# Designing a nanobody against a Deferribacter DUF3783 protein

Target, a DUF3783 domain-containing protein from Deferribacter: MSGKKVLACGLDGEQKDLLMDLCSQKGFDYIFAYRNQDDLLIKDILNGAGNFEKGDIHSEVLIMFAGAEQNEIIDFIESYKKVDLPKPLFCMVTEHNLNWSLKELLDHLVKEREEVKRYMQNRNNNK

Starting nanobody, numbered sequentially along the chain: DVQLQASGGGSVQAGGSLRLSCVASQNILDFISMGWYRQVPGSQRERVALINNNGAEYAGSVEGRFTISRDNAKNSIYLQMNNLKPEDSAVYYCRAVDRKIYWGQGTQVTVSS

Structure prediction before any mutation:
């Protein structure tokens, strides 16, 4: 049984197909989540809850790794950057975020991205 | 740009066999994946088979009957289709992926009962 998965949001059409090809090449399973799952917990989505084949697509692109080793994640990310896919929010499943809703996860990652950006700007300014 | 040339389609009776070929304009080892899709009028293209460095994957409806393979020296992939059924009738498309998705022109497969 494969233990490594990608949970993805925000991709449509050929973008989903392209991610599926990348996942197959790297030995990852995949789950696509949609806006109608926003109130579901990450752990439940990863276990197939809400199993919707269609729904409204998130405006943010998420690529979330579960069950993969650090080197496998780095390799996946490097390959992802070479294909014609939008820049995503990358994250890993943790014991904590498994208990978050999908919306909470996405909101958190957006806020985190802004904080990292501000920190890096301040470091450059304070050299 | 990548160019893909598919061939080998035709008409065959149910239970028969056909072999599709697809020649790529660049080294097929550089693709993330290559594969075969098929389409009947009024439907979306569906994946039939995919091959990458991890091996081959098949749609459930063709597993055990179809075999995808690569010949790196000829820059080609093949689809051996055995025990063909009327529901296999479709236009078959070769597909390759590196940075993006490339499609070949279709080749018609017609299986009569």
């Amino acid at each position: 049984m494969s233990g490594k998965k990608v949970l993805a949001c925000g991709l449509d059409g050929e973008q989903k197909d392209l991610l599926m090809d990348l996942c197959s090449q790297k030995g990852f399973d995949y789950i696509f989540a949609y806006r109608n799952q926003d109130d579901l917990l990450i752990k439940d989505i990863l276990n197939g809850a809400g199993n919707f084949e269609k729904g409204d697509i998130h405006s943010e692109v998420l690529i979330m790794f579960a069950g993969a080793e650090q080197n496998e994640i780095i390799d996946f990310i490097e390959s992802y950057k070479k294909v014609d896919l939008p820049k995503p929010l990358f994250c890993m499943v943790t014991e904590h975020n498994l208990n978050w809703s999908l919306k909470e996860l996405l909101d958190h990652l957006v806020k985190e991205r802004e904080e990292v950006k501000r920190y890096m700007q301040n470091r450059n300014n304070n050299k | 740009d990548v160019q893909l040339q598919a061939s080998g389609g035709g008409s065959v009776q149910a239970g028969g066999s056909l072999r599709l070929s697809c020649v790529a304009s660049q080294n097929i080892l550089d693709f993330i994946s290559m594969g075969w899709y098929r389409q009947v009028p009024g439907s979306q293209r569906e994946r039939v088979a995919l091959i990458n460095n991890n091996g081959a994957e098949y749609a459930g409806s063709v597993e055990g009957r179809f075999t995808i393979s690569r010949d790196n020296a000829k820059n080609s992939i093949y689809l051996q289709m055995n025990n063909l059924k009327p529901e296999d009738s479709a236009v078959y498309y070769c597909r390759a992926v590196d940075r993006k998705i490339y499609w070949g022109q279709g080749t018609q497969v017609t299986v009569s009962s």

All structures here are models, and the effects on binding are computed estimates that no experiment has checked.

## CDR3 and CDR1

The first edit to the nanobody is I to L at position 101, in CDR3, where the isoleucine rests against target E14 and L18. This variant scores far below the starting design, which remains the incumbent. The model cannot place it reliably, so no contacts explain why such a conservative swap costs so much.

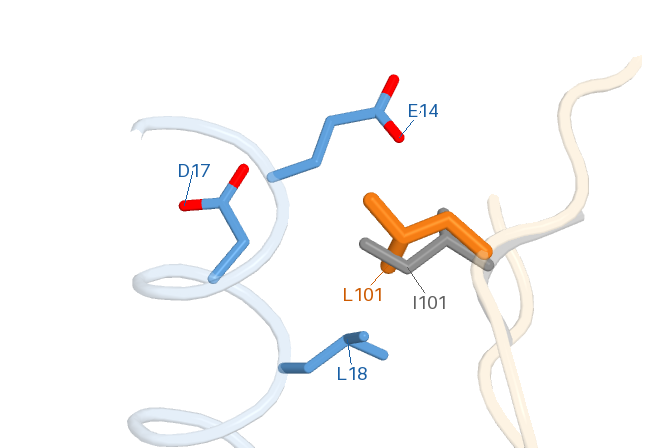
I to L at position 101 near target E14, D17 and L18, with the old side chain gray, the new one orange and the target blue. Only one of the repeated predictions is pictured each time, with dashes for its possible hydrogen bonds; the text goes by what most predictions agree on, which may be fewer bonds.

Next is D to A at position 98, a CDR3 residue that only grazes target V83. The variant is superior by the score and becomes the incumbent. Alanine makes the same faint contact, but binder I32 now reaches target L22 and binder V97 meets target D21. Removing a negative charge near an acidic surface may let the loops settle closer.

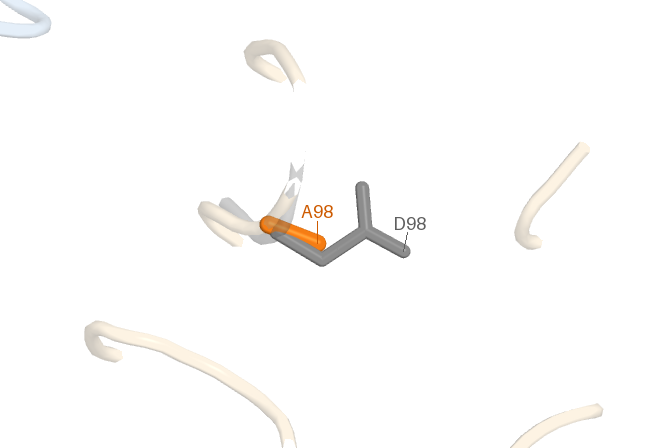
D to A at position 98, with no target residue near enough to be drawn.

L to F at position 29 comes with V to A at position 97. L29, in CDR1, has no lasting target contact, while V97 lies against target D21. The result scores above the incumbent, and both edits carry forward. F29 stays off the target, A97 keeps the D21 contact, and framework W103 gains a hydrogen bond to target E14. A smaller residue at 97 might improve the fit, but neither edit is tested alone.

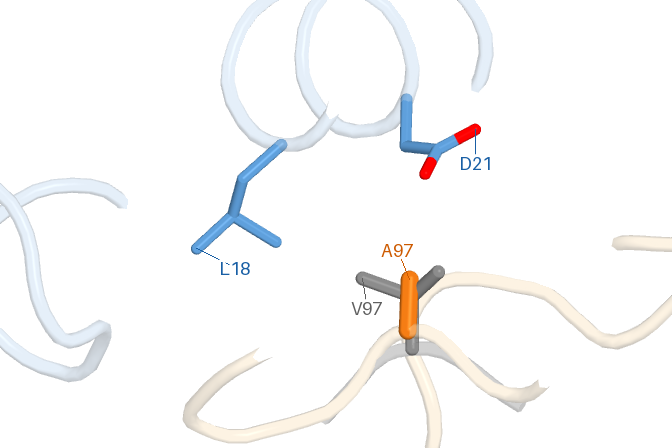
V to A at position 97, beside target L18 and D21.

## Around target D21, S24 and Q25

The next variant pairs I to L at position 32 with N to D at position 52. In CDR1, I32 covers target D21, L22 and Q25; in CDR2, N52 hydrogen-bonds to target S24. It is expected to be a much weaker binder than the incumbent. L32 loses Q25, and D52 only brushes S24 and Q25. Binder E57 also loses its bond to S24, and binder I101 its contact with target D17. Either the altered shape or the added negative charge could be responsible.

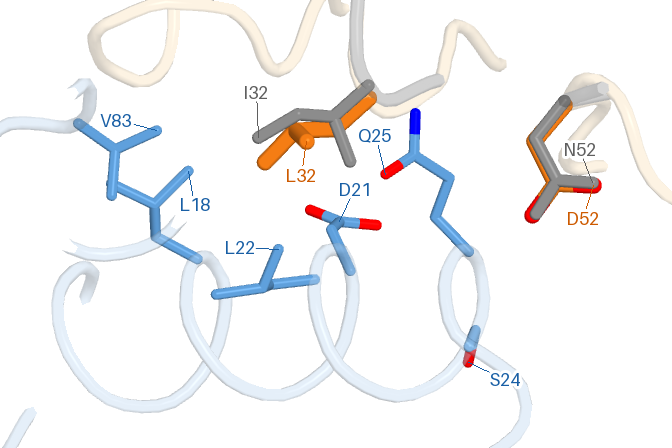
I to L at position 32 and N to D at position 52, with target D21, L22, S24 and Q25.

N to S at position 53 is combined with another try of I to L at position 101. N53 has no stable contact, and I101 now lies against target E14, D17 and L18. The pair scores above the incumbent and replaces it. S53 lightly meets target Q25, L101 keeps E14 and L18, and framework R47 gains a salt bridge to target D21. Since this leucine fared badly in the starting design, its effect apparently depends on S53 or the earlier edits.

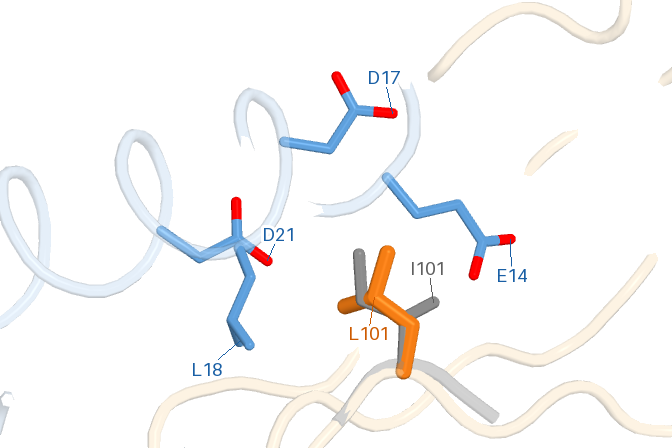
I to L at position 101, among target E14, D17, L18 and D21.

S to T at position 33 and R to P at position 95 both alter partners of target D21: S33 offers it a hydrogen bond, R95 a salt bridge. The variant is far inferior by the score, and its binding geometry is unresolved. Proline removes the positive charge and constrains the backbone, a plausible cause, though threonine's extra methyl may also matter.

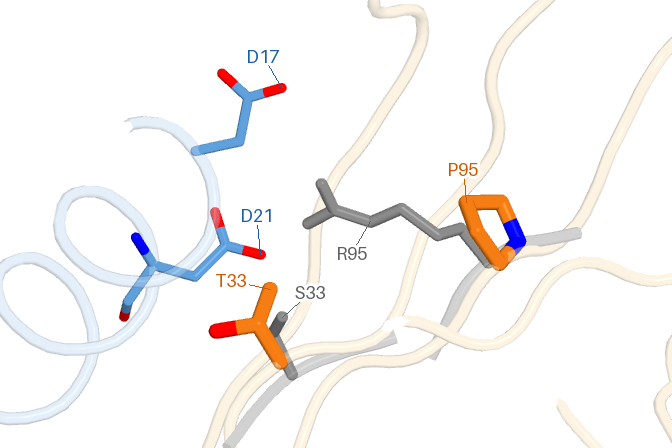
S to T at position 33 and R to P at position 95, laid onto the earlier design's pose near target D17 and D21.

With S to R at position 53, a long cationic side chain replaces one that just reaches target Q25. The score is about level, so the incumbent stays. R53 makes fuller contact with Q25 but sits near the positive target K26, and the two effects may cancel.

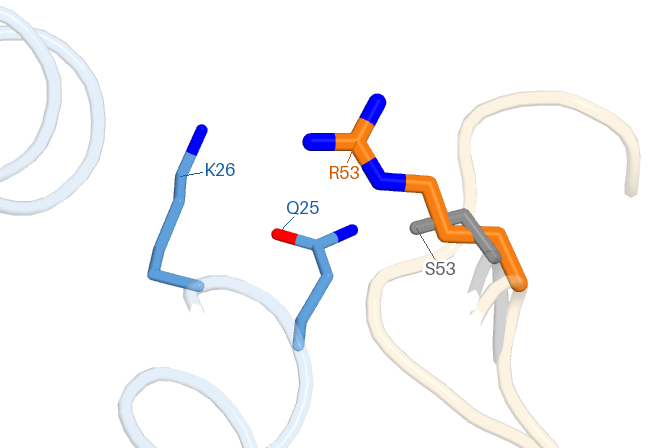
S to R at position 53, next to target Q25 and K26.

Then comes I to N at position 32, the residue spanning target D21, L22 and Q25. This variant scores well below the incumbent and has no dependable placement. Asparagine is similar in size but polar, which suggests that the patch needs a hydrophobic partner.

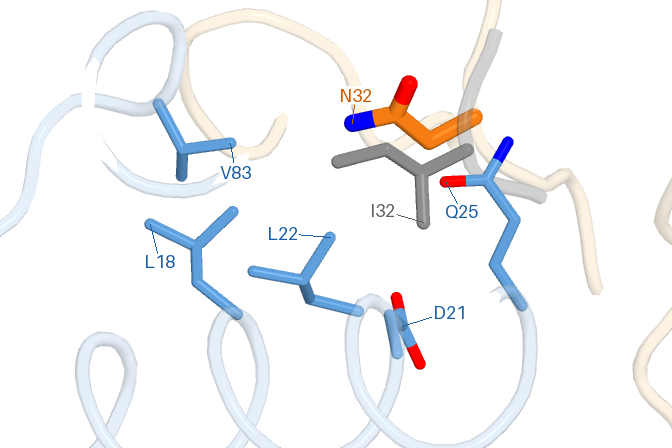
I to N at position 32, with target L18, D21, L22, Q25 and V83.

## CDR3 along the target's helix

L to Y at position 101 enlarges the side chain resting on target E14 and L18. A much weaker binder is predicted. Tyrosine actually adds contacts, touching target D17 and hydrogen-bonding to D21 and the backbone of D17 and L18. However, binder S33 and A97 lose D21, and binder W103 loses its bond to E14. The ring seems to gain its contacts at its neighbors' expense.

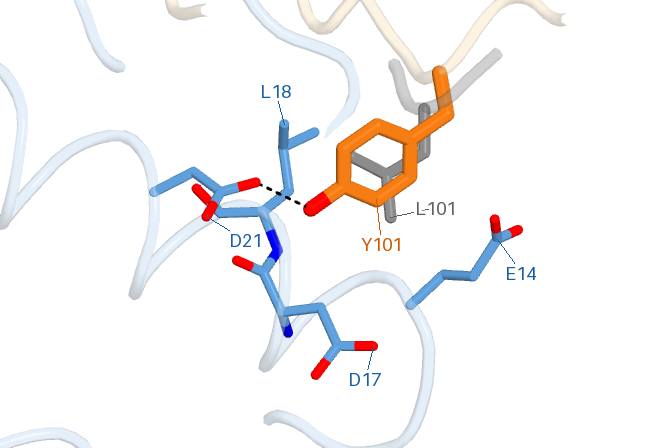
L to Y at position 101, against target E14, D17, L18 and D21.

A to H at position 97 arrives with K to R at position 100. A97 sits against target D21, while K100 skims target L18 and D84. By the score the pair is far inferior, and the model finds no convincing arrangement. Histidine may be too bulky for a spot that accommodates alanine and valine, but the arginine cannot be excluded.

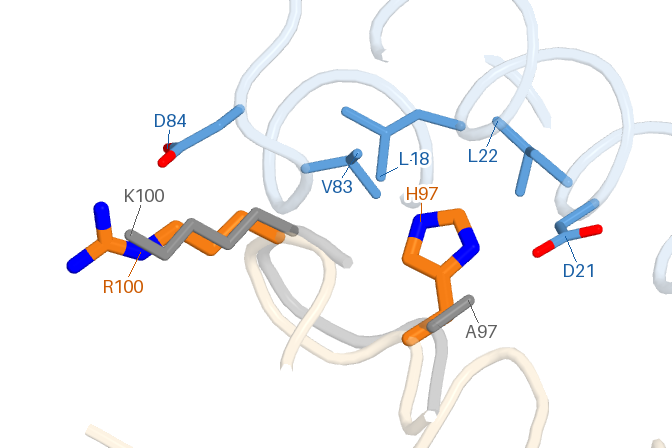
A to H at position 97 and K to R at position 100, near target L18, D21, V83 and D84.

L to N at position 101 puts an amide where leucine meets target E14 and L18. It scores far below the incumbent. N101 hydrogen-bonds to the E14 backbone but gives up the packing, while binder S33 and L50 press against target D21. The new bond probably cannot repay the lost hydrophobic contact with L18.

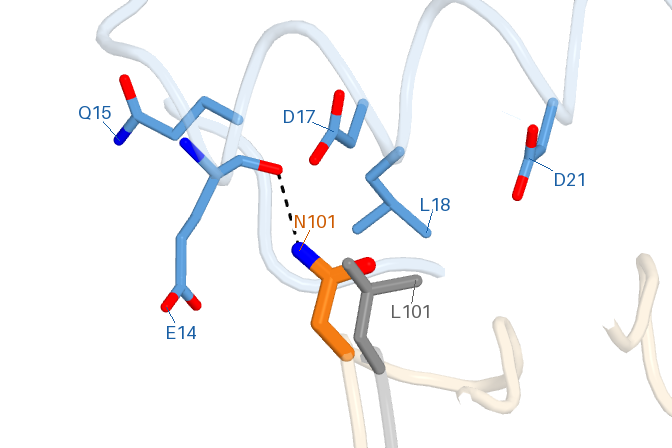
L to N at position 101, with target E14, D17, L18 and D21.

R to L at position 99 is joined by L to G at position 101. R99 makes a backbone-to-backbone hydrogen bond with target D84, and L101 covers target E14 and L18. This variant is expected to bind much more weakly. L99 retains the backbone bond and adds contact with target V83, but G101 hardly reaches L18. Binder Y37 and R95 now meet target D17, and binder W103 leans on E14. Losing the side chain at 101 is a likely cost, though the lost charge at 99 may contribute.

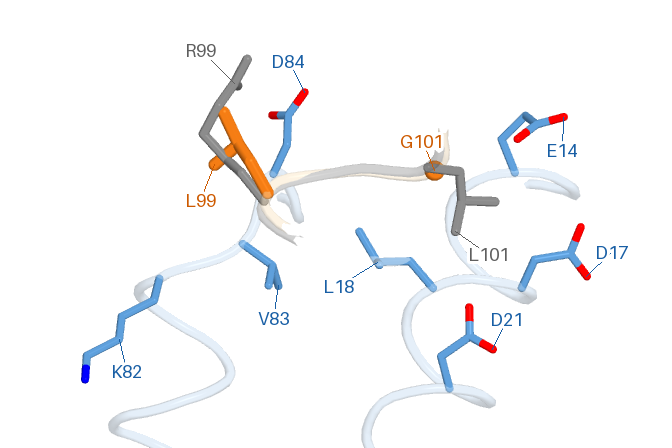
R to L at position 99 and L to G at position 101, with target E14, L18, V83 and D84.

## CDR2 and the neighboring loops

L to H at position 50 and S to Q at position 53 change residues in marginal contact with target D21 and Q25, respectively. The variant scores about the same as the incumbent, which is retained. Both contacts remain faint, suggesting that these positions contribute little directly.

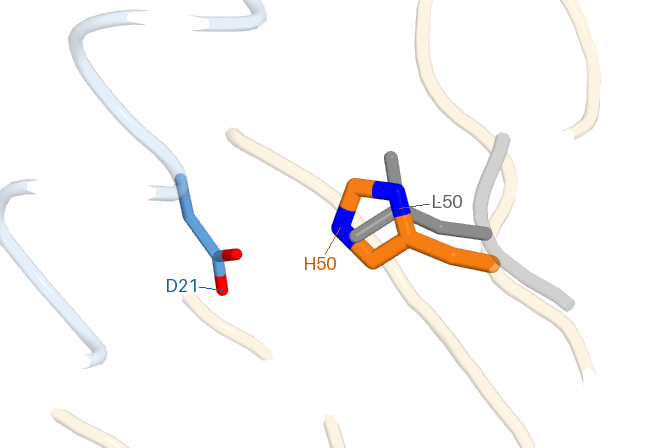
L to H at position 50, beside target D21.

N to Y at position 54 accompanies R to N at position 99. N54 hydrogen-bonds to the backbone of target S24 and Q25, and R99's backbone to that of target D84. The pair is greatly inferior by the score, with no trustworthy docking. Tyrosine probably cannot reproduce the small amide's bonds, although the edit at 99 could share the blame.

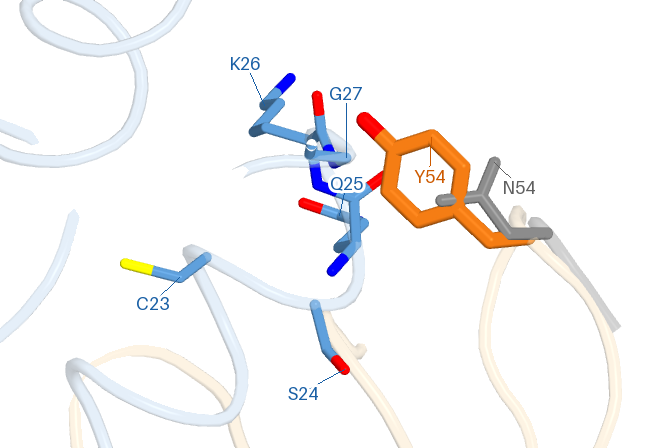
N to Y at position 54, laid onto the earlier design's pose near target S24, Q25 and K26.

N to H at position 54 and L to V at position 101 replace the partner of the target's S24 and Q25 backbone and the residue covering its E14 and L18. The expectation is a far weaker binder. H54 touches Q25 without the hydrogen bonds, and the shorter V101 reaches only L18. The salt bridge from binder R47 to target D21 and the bond from binder W103 to E14 also disappear. Both sites lose contacts, so both edits may hurt.

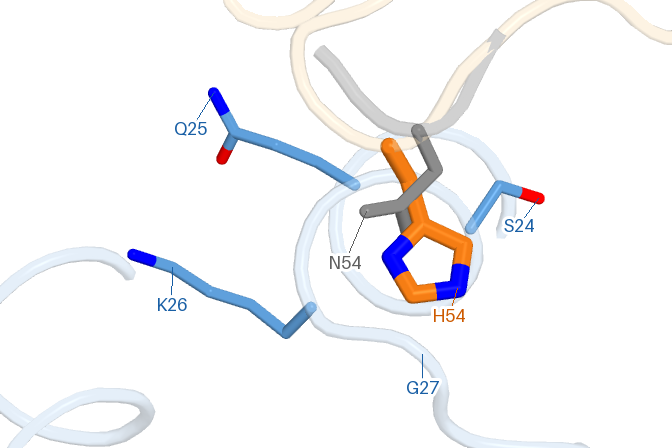
N to H at position 54, with target S24, Q25, K26 and G27.

I to H at position 32 is paired with A to V at position 98. I32 lies across target D21, L22 and Q25, while A98 grazes target L18 and V83. This variant scores far below the incumbent, and its position on the target is uncertain. A polar ring at 32 may fit poorly, as asparagine seemed to, but valine's added bulk is not tested separately.

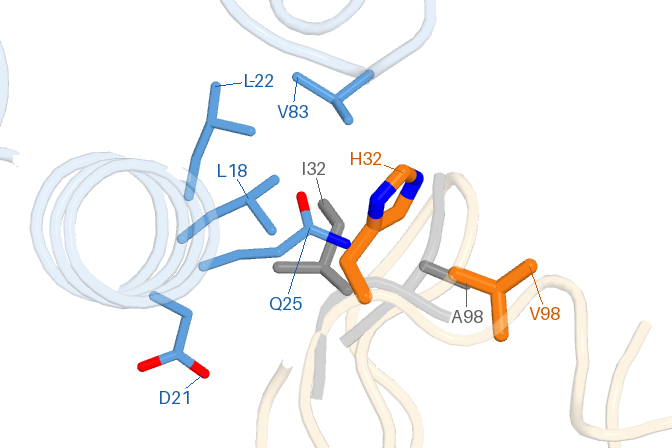
I to H at position 32 and A to V at position 98, laid onto the earlier design's pose near target L18, D21, L22, Q25 and V83.

## What the target wants from a binder

The best design carries F29, S53, A97, A98 and L101. It scores far above the start and has a confidently modeled interface.

Final sequence: DVQLQASGGGSVQAGGSLRLSCVASQNIFDFISMGWYRQVPGSQRERVALINSNGAEYAGSVEGRFTISRDNAKNSIYLQMNNLKPEDSAVYYCRAAARKLYWGQGTQVTVSS

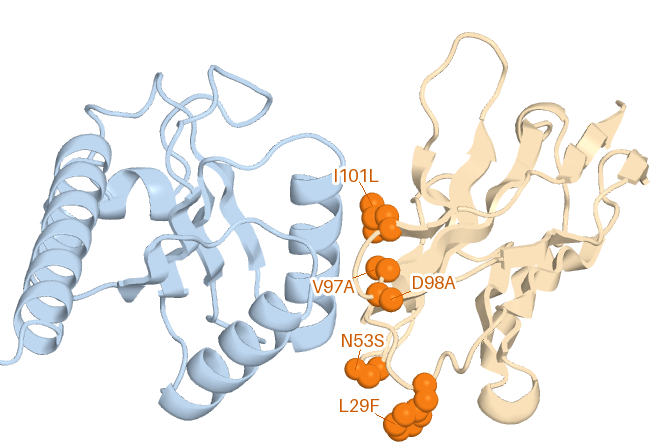
The whole final complex, with the target pale blue, the binder pale orange and side chains that differ from the start as orange spheres.

The predictions favor surrounding target D21 with complementary binder groups: positive R47 and R95, the hydroxyl of S33, and a small A97. Beside them, they favor hydrophobic side chains of particular shape, with isoleucine at 32 against target L22 and Q25, and leucine at 101 against target E14 and L18, though that leucine succeeds only alongside other edits.

Hydrogen bonds complete the modeled interface: binder N54 to the backbone of target S24 and Q25, binder E57 to S24, binder W103 to E14, and the backbone of binder R99 to D84. Alanine is preferred over aspartate at 98, while positions 50 and 53 look tolerant.

The clearest things to avoid are asparagine at 32 or 101 and tyrosine at 101. Paired edits also caution against rings at 54 or 97, proline at 95 and shrinking 101. Extra contacts are no predicted advantage when they displace the network around target D21.